# A nanobody at the surface of an HNH endonuclease

The target was a bacterial HNH endonuclease family protein, or possibly one domain of it. The site was a mostly helical surface with an adjoining tyrosine-rich loop.

Target sequence: MILLHSYLYAGGDQNELFDNDIEIEHIFPKKWQDTNYDGWLYADAESYLERLGNKIPFEKKLNIQAGNGYFGVKKVKYSDSSVYEVKCLGNYYKNDWIKDDIEKREESMIDRLISFFKENL

Starting nanobody: QVQLQESGGGLVQAGGSLRLSCAASGRTSSIATMGWFRQAPGKEREFVAAINRSGGSAYDADSVKGRFAISRDNAKNTVYLQMNSLKPEDTAVYYCAADNNIYLTISPEFYAYWGQGTQVTVSS

Folding the sequences together gives this model.
Amino acid sequence: MILLHSYLYAGGDQNELFDNDIEIEHIFPKKWQDTNYDGWLYADAESYLERLGNKIPFEKKLNIQAGNGYFGVKKVKYSDSSVYEVKCLGNYYKNDWIKDDIEKREESMIDRLISFFKENL
Amino acid sequence: QVQLQESGGGLVQAGGSLRLSCAASGRTSSIATMGWFRQAPGKEREFVAAINRSGGSAYDADSVKGRFAISRDNAKNTVYLQMNSLKPEDTAVYYCAADNNIYLTISPEFYAYWGQGTQVTVSS
Repeated sequence: MILLHSYLYAGGDQNELFDNDIEIEHIFPKKWQDTNYDGWLYADAESYLERLGNKIPFEKKLNIQAGNGYFGVKKVKYSDSSVYEVKCLGNYYKNDWIKDDIEKREESMIDRLISFFKENL
Repeated sequence: QVQLQESGGGLVQAGGSLRLSCAASGRTSSIATMGWFRQAPGKEREFVAAINRSGGSAYDADSVKGRFAISRDNAKNTVYLQMNSLKPEDTAVYYCAADNNIYLTISPEFYAYWGQGTQVTVSS
């Protein structure tokens, strides 16, 4: 689902998803407690970290350079990505990535995937 | 492909209002973001506002915040820019832009589709 979405997002031509050492990036980080994300409860993290809206394919090399902290800092490395969706995320107008952003992205992802399956089934 | 057609531009006195419309046609099912940019003579194209399909997420440039409001009608594939309290410095050609990008971006390079523009002139 995650790779398929990023492939479709790029217009169905994103060889970088297949040719690079790609891993799944958690946009709101798995180590959120180390970064002192204010207002998050443990139950919130359990509910949101693994949601479709929080996961994106990202080059392993750049992911290491981006680190595992605050979204506003990681955005700089997202802009360097050859994965088109990640590059677009690096140009997101906000410097925060919170519950509302995860929910909105997830809705948009589901809509795109449903539309694809309806056209191809 | 996608075609964008702006309307609603014109001449208006300072303090007045205009409403711009941008209708999308063609293969519009993949469009996730629509927005407005403007360009005054001798200046670079400047972000004005953008809105996405899924949640009514909208973002306005600081220079127009509180005065302009972007809205959309998904059934008509149309976005609107309500411009109130217009100032002479709002004078520009206003361009509609669209992309399959779900992230509201302020950089014109991330918008695949553009209209021809509509002139807005605000007189003092």

All structures were models, and effects on binding were predicted from them rather than measured. Numbering runs sequentially along each chain, without an antibody scheme.

Initially, the binder's CDR3 loop made most of the contacts, with Y103 nestled among target residues including Y9, L89 and W97. Each step made substitutions in the working design, the best nanobody so far.

## CDR1 and CDR2

S30R+G55T was predicted to boost binding greatly and became the working design. Binder residue 30 lost its faint contact with target R112, while T55, unlike the glycine, rested against target K104 and E107. Binder S29, N52 and S54 gained hydrogen bonds to target E119, S108 and D111, respectively. A better seated CDR2 may explain the gain, though neither substitution was tested alone.

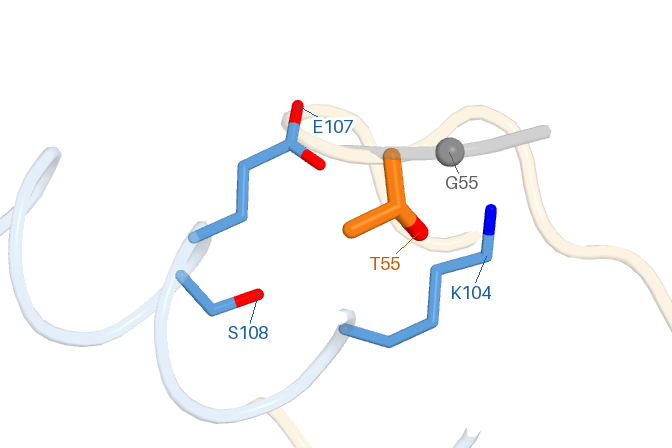
G55T beside target K104 and E107, with the old residue gray, the new one orange and the target blue. In every panel, a dashed line is a polar contact in that particular model; the text follows the consensus of the predictions, so the two can differ.

## CDR3 around target Y9

N100T+I102L badly underperformed in silico and was dropped. T100 kept the backbone hydrogen bond to target R112 but lost the asparagine's side-chain bonds to R112 and the Y9 backbone. L102 contacted target Y9 and S108 as isoleucine had. Either the lost bonds or the altered side-chain shapes could have mattered.

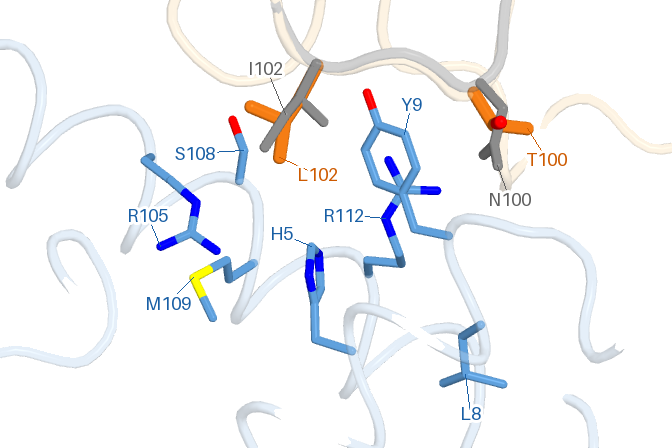
N100T+I102L near target Y9, S108 and R112.

N100P+L104I was predicted to stabilize the complex and was kept. Proline traded the asparagine's hydrogen bonds for contact with target Y9, so those bonds were apparently dispensable. I104 preserved leucine's packing and backbone pairing with target Y93, while binder I102 and T105 gained contact with target R112 and N91, respectively. Proline and isoleucine both restrict the backbone, and either may have steadied the loop.

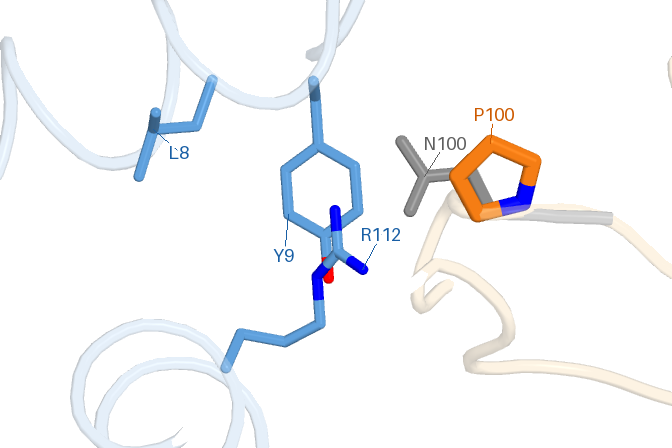
N100P beside target L8, Y9 and R112.

Y103R was predicted to be very harmful and was rejected. The tyrosine had hydrogen-bonded to target E85 and R105 and lain against C88, L89 and Y92. The variant could not be placed reliably, but a flexible, charged arginine plausibly suited this partly hydrophobic pocket poorly.

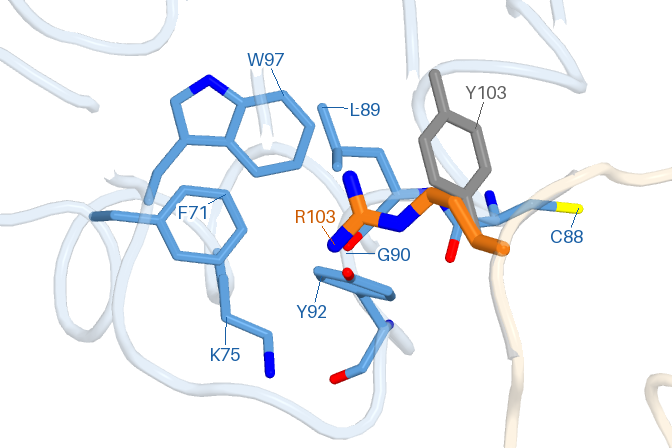
Y103R laid onto the earlier design's pose, near target C88, L89, Y92 and W97.

S29Y+N101W was predicted to diminish binding sharply and was discarded. In CDR1, S29 had hydrogen-bonded to target E119, while in CDR3, N101 had touched target Y9 and C88. Either aromatic replacement might have crowded the interface, but no dependable arrangement emerged to show it.

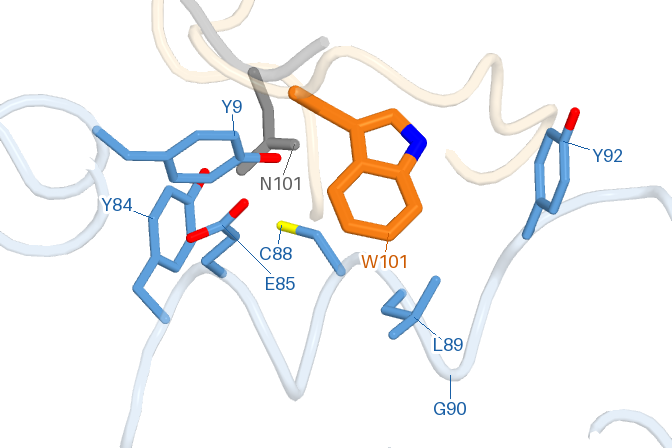
N101W near target Y9, E85 and C88.

The step to N101A+T105D was predicted to destabilize the complex severely and was not kept. It shortened the binder side chain beside target Y9 and C88 and put a charge where threonine had met target N91. The variant's placement was too uncertain for contacts to explain the loss.

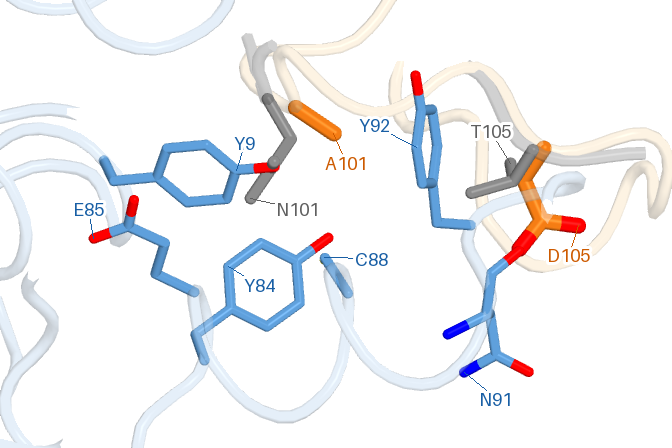
N101A+T105D near target Y9, C88 and N91.

D99S+N101G outperformed the working design in silico and replaced it. Binder residue 99 lost a marginal contact with target Y84, and G101 only grazed target Y9 and R112, where asparagine had leaned on Y9 and C88. Binder I102 also lost contact with R112. These losses do not explain the gain; removing a charge or allowing a turn suited to glycine might.

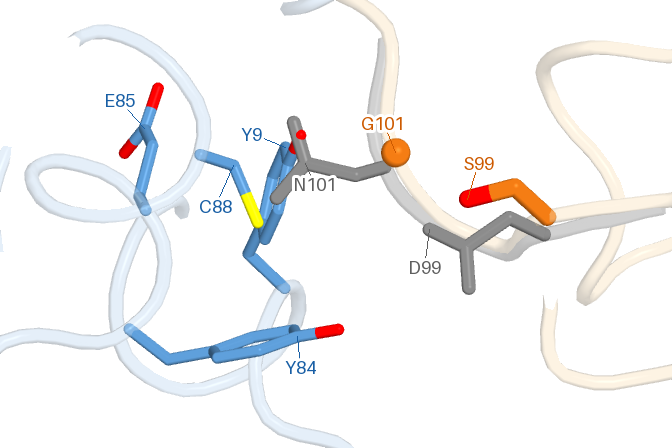
D99S+N101G near target Y9, Y84 and C88.

## Along the target's N91 and Y93

I104Y+S107G was predicted to be highly harmful and was set aside. Binder I104 had paired its backbone with target Y93, while S107 had only brushed target N91. No trustworthy model of the complex emerged, leaving both added bulk and a looser CDR3 as possible causes.

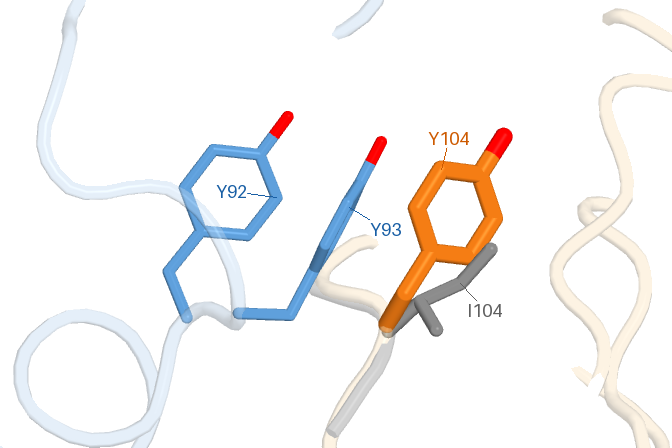
I104Y beside target Y92 and Y93.

With F110I, predicted binding diminished greatly, so phenylalanine stayed. Its ring, late in CDR3, had covered target K87, C88 and N91, whereas isoleucine scarcely reached Y84, C88 and N91. The smaller, branched side chain probably could not span this patch.

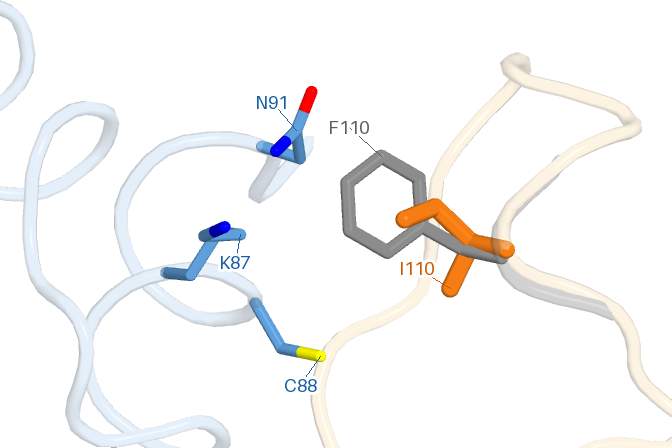
F110I facing target K87, C88 and N91.

S54A+I104S underperformed by a wide margin in silico and was dropped. In CDR2, alanine still touched target D111 but lost serine's hydrogen bond to it and the contact with S108. S104 retained the packing and backbone bond with target Y93, though serine offers less nonpolar surface. Either change could have been costly.

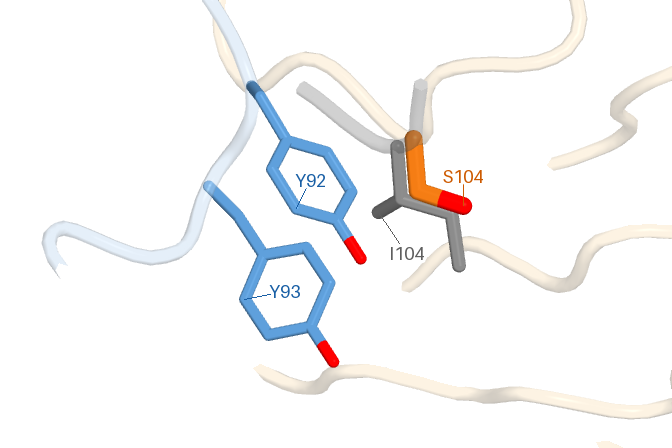
I104S beside target Y92 and Y93.

## CDR2 against the target helix

S57T was predicted to be harmful and was not adopted. Serine had only skimmed target K104, and threonine made similarly faint contact with K104 and Y93. The contacts offered no clear reason why an extra methyl group should hurt.

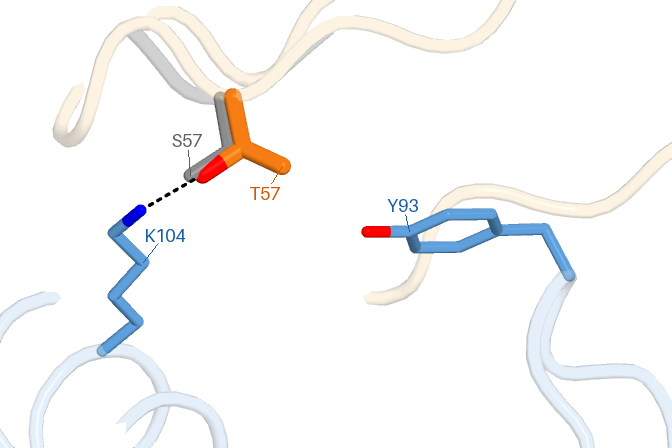
S57T near target Y93 and K104.

N52H was predicted to destabilize the complex strongly and was rejected. Histidine lost the asparagine's hydrogen bond to target S108 and found no lasting partner. Binder S54 also lost its packing against target S108 and D111, and T55 against E107, although binder S57 gained a bond to target K104. The larger ring probably unseated its neighbours.

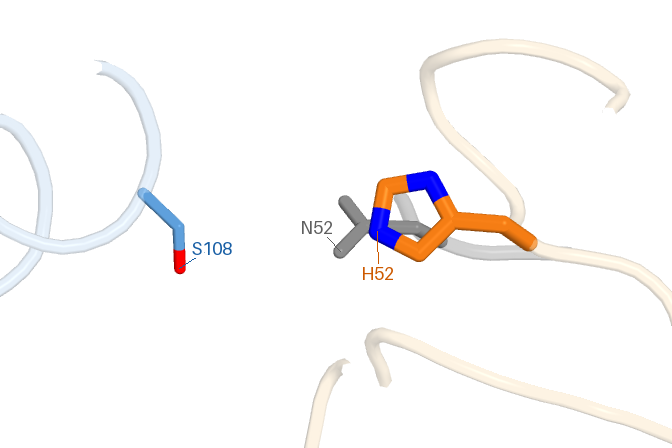
N52H beside target S108.

## The aromatic residues of CDR3

In silico, I104V+F110R greatly underperformed the working design, which stayed unchanged. Valine preserved the contacts with target Y93. Arginine still lay against target K87 and N91 and added a hydrogen bond to N91, but lost C88. Together with F110I, this suggested that the ring mattered, though valine may have shared the blame.

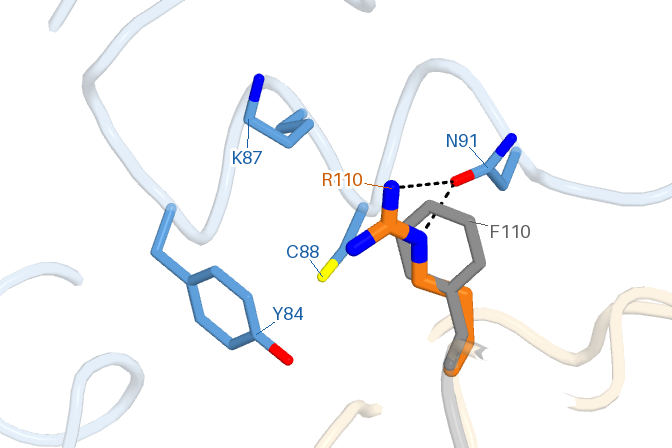
F110R near target K87, C88 and N91.

Y103S was predicted to diminish binding steeply and was discarded. Serine kept only target Y92, giving up the hydrogen bonds to E85 and R105 and the rest of the pocket. New contacts elsewhere, including binder I102 with target H5, did not compensate. A hydroxyl on so short a side chain apparently could not reach tyrosine's partners.

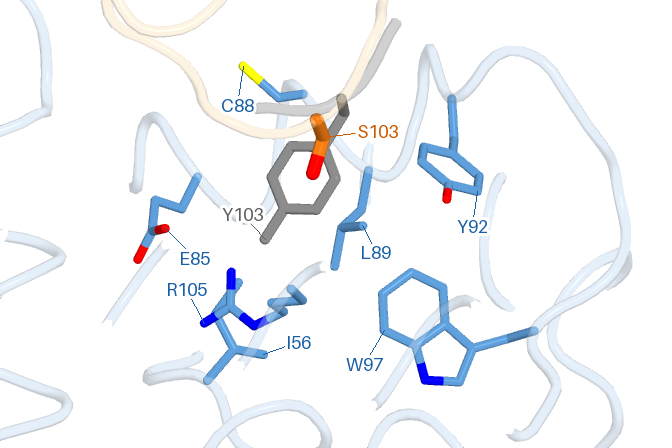
Y103S among target E85, L89, Y92, W97 and R105.

## Where CDR2 and CDR3 meet the target's tyrosines

S57Q was predicted to boost binding and was carried forward. Where serine had hardly reached target K104, glutamine lay against it and hydrogen-bonded to target Y92 and Y93. Its longer polar side chain probably bridged a gap that neither serine nor threonine could.

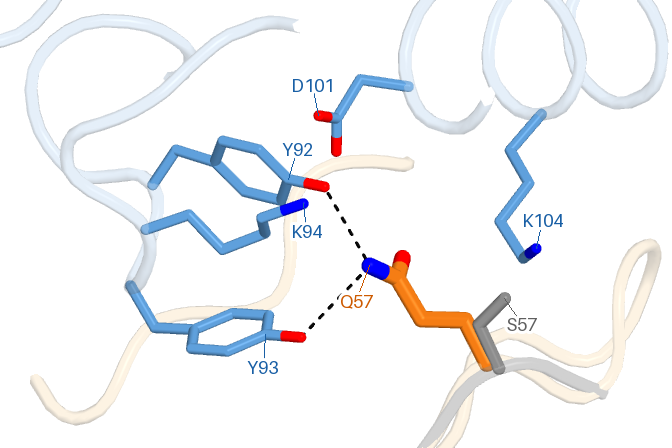
S57Q near target Y92, Y93 and K104.

Y59R+G101L was predicted to destabilize the complex greatly and was dropped. Binder Y59 had rested on target Y93, and G101 had sat close to target Y9 and R112. The variant had no reliable placement. Crowding at 101 would fit the earlier tryptophan result, but neither step isolated that position.

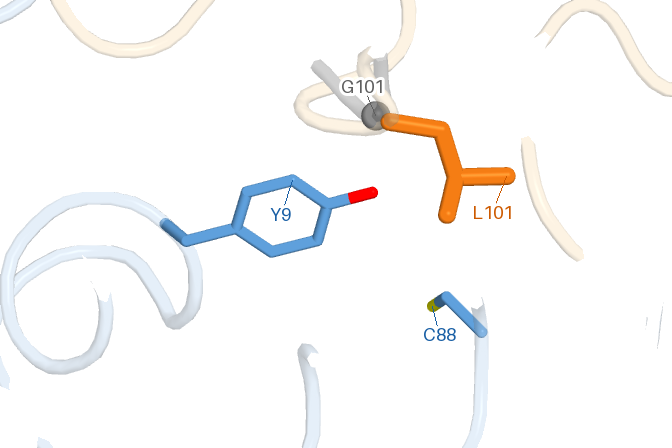
G101L near target Y9 and C88.

Y59S+Y103F was predicted to be very harmful and was not retained. S59 still touched target Y93. F103 filled the pocket, adding contact with target I56 and a backbone bond to Y9, but lost the hydrogen bonds to E85 and R105. Bonding to target N91 also shifted from binder T105 to the I106 and S107 backbones. The missing hydroxyl at 103 was a plausible cause, as was the missing ring at 59.

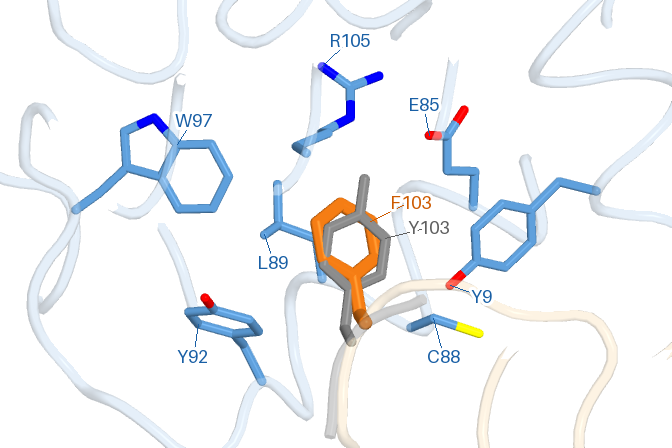
Y103F among target Y9, E85, W97 and R105.

A32G+Q57T underperformed in silico and was set aside. Residue 32 in CDR1 remained barely within reach of target R112. T57 lost glutamine's bonds to target Y92 and Y93 and only grazed K104. This again suggested a need for reach at 57, although glycine may have contributed.

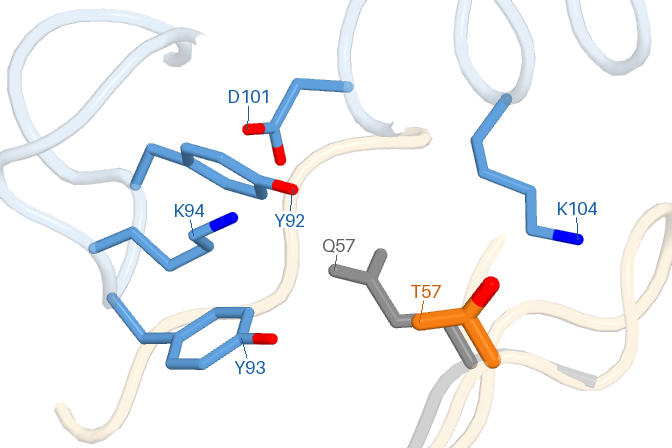
Q57T near target Y92, Y93 and K104.

## What this target wants from a binder

The best design carried S30R+G55T+S57Q+D99S+N100P+N101G+L104I. It far outperformed the starting nanobody in silico, and its interface was modelled with confidence.

Final nanobody: QVQLQESGGGLVQAGGSLRLSCAASGRTSRIATMGWFRQAPGKEREFVAAINRSTGQAYDADSVKGRFAISRDNAKNTVYLQMNSLKPEDTAVYYCAASPGIYITISPEFYAYWGQGTQVTVSS

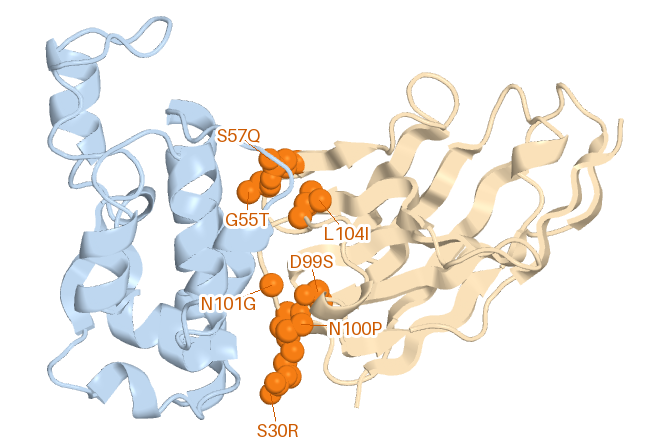
The final complex, with the target pale blue, the binder pale orange and side chains changed from the start as orange spheres.

The predictions favored an aromatic core in CDR3: Y103 to fill the pocket and bond to target E85 and R105, and F110 to cover target C88 and N91. Around these, binder I102 and I104 combined nonpolar packing with backbone bonds to target Y9 and Y93, respectively, and T105 engaged N91. Proline at 100 and glycine at 101 belonged to favored pairs, though neither was tested alone.

In CDR2, the predictions favored polar side chains of suitable length: N52 for target S108, S54 for D111, T55 for K104 and E107, and the longer Q57 for Y92 and Y93. Binder Y59 on target Y93 and S29 on target E119 completed the rim.

The predictions argued against replacing the binder's Y103 or F110, or placing histidine at 52 or threonine at 57. More tentatively, they disfavored bulk at 101 and departures from a leucine-sized nonpolar side chain at 104.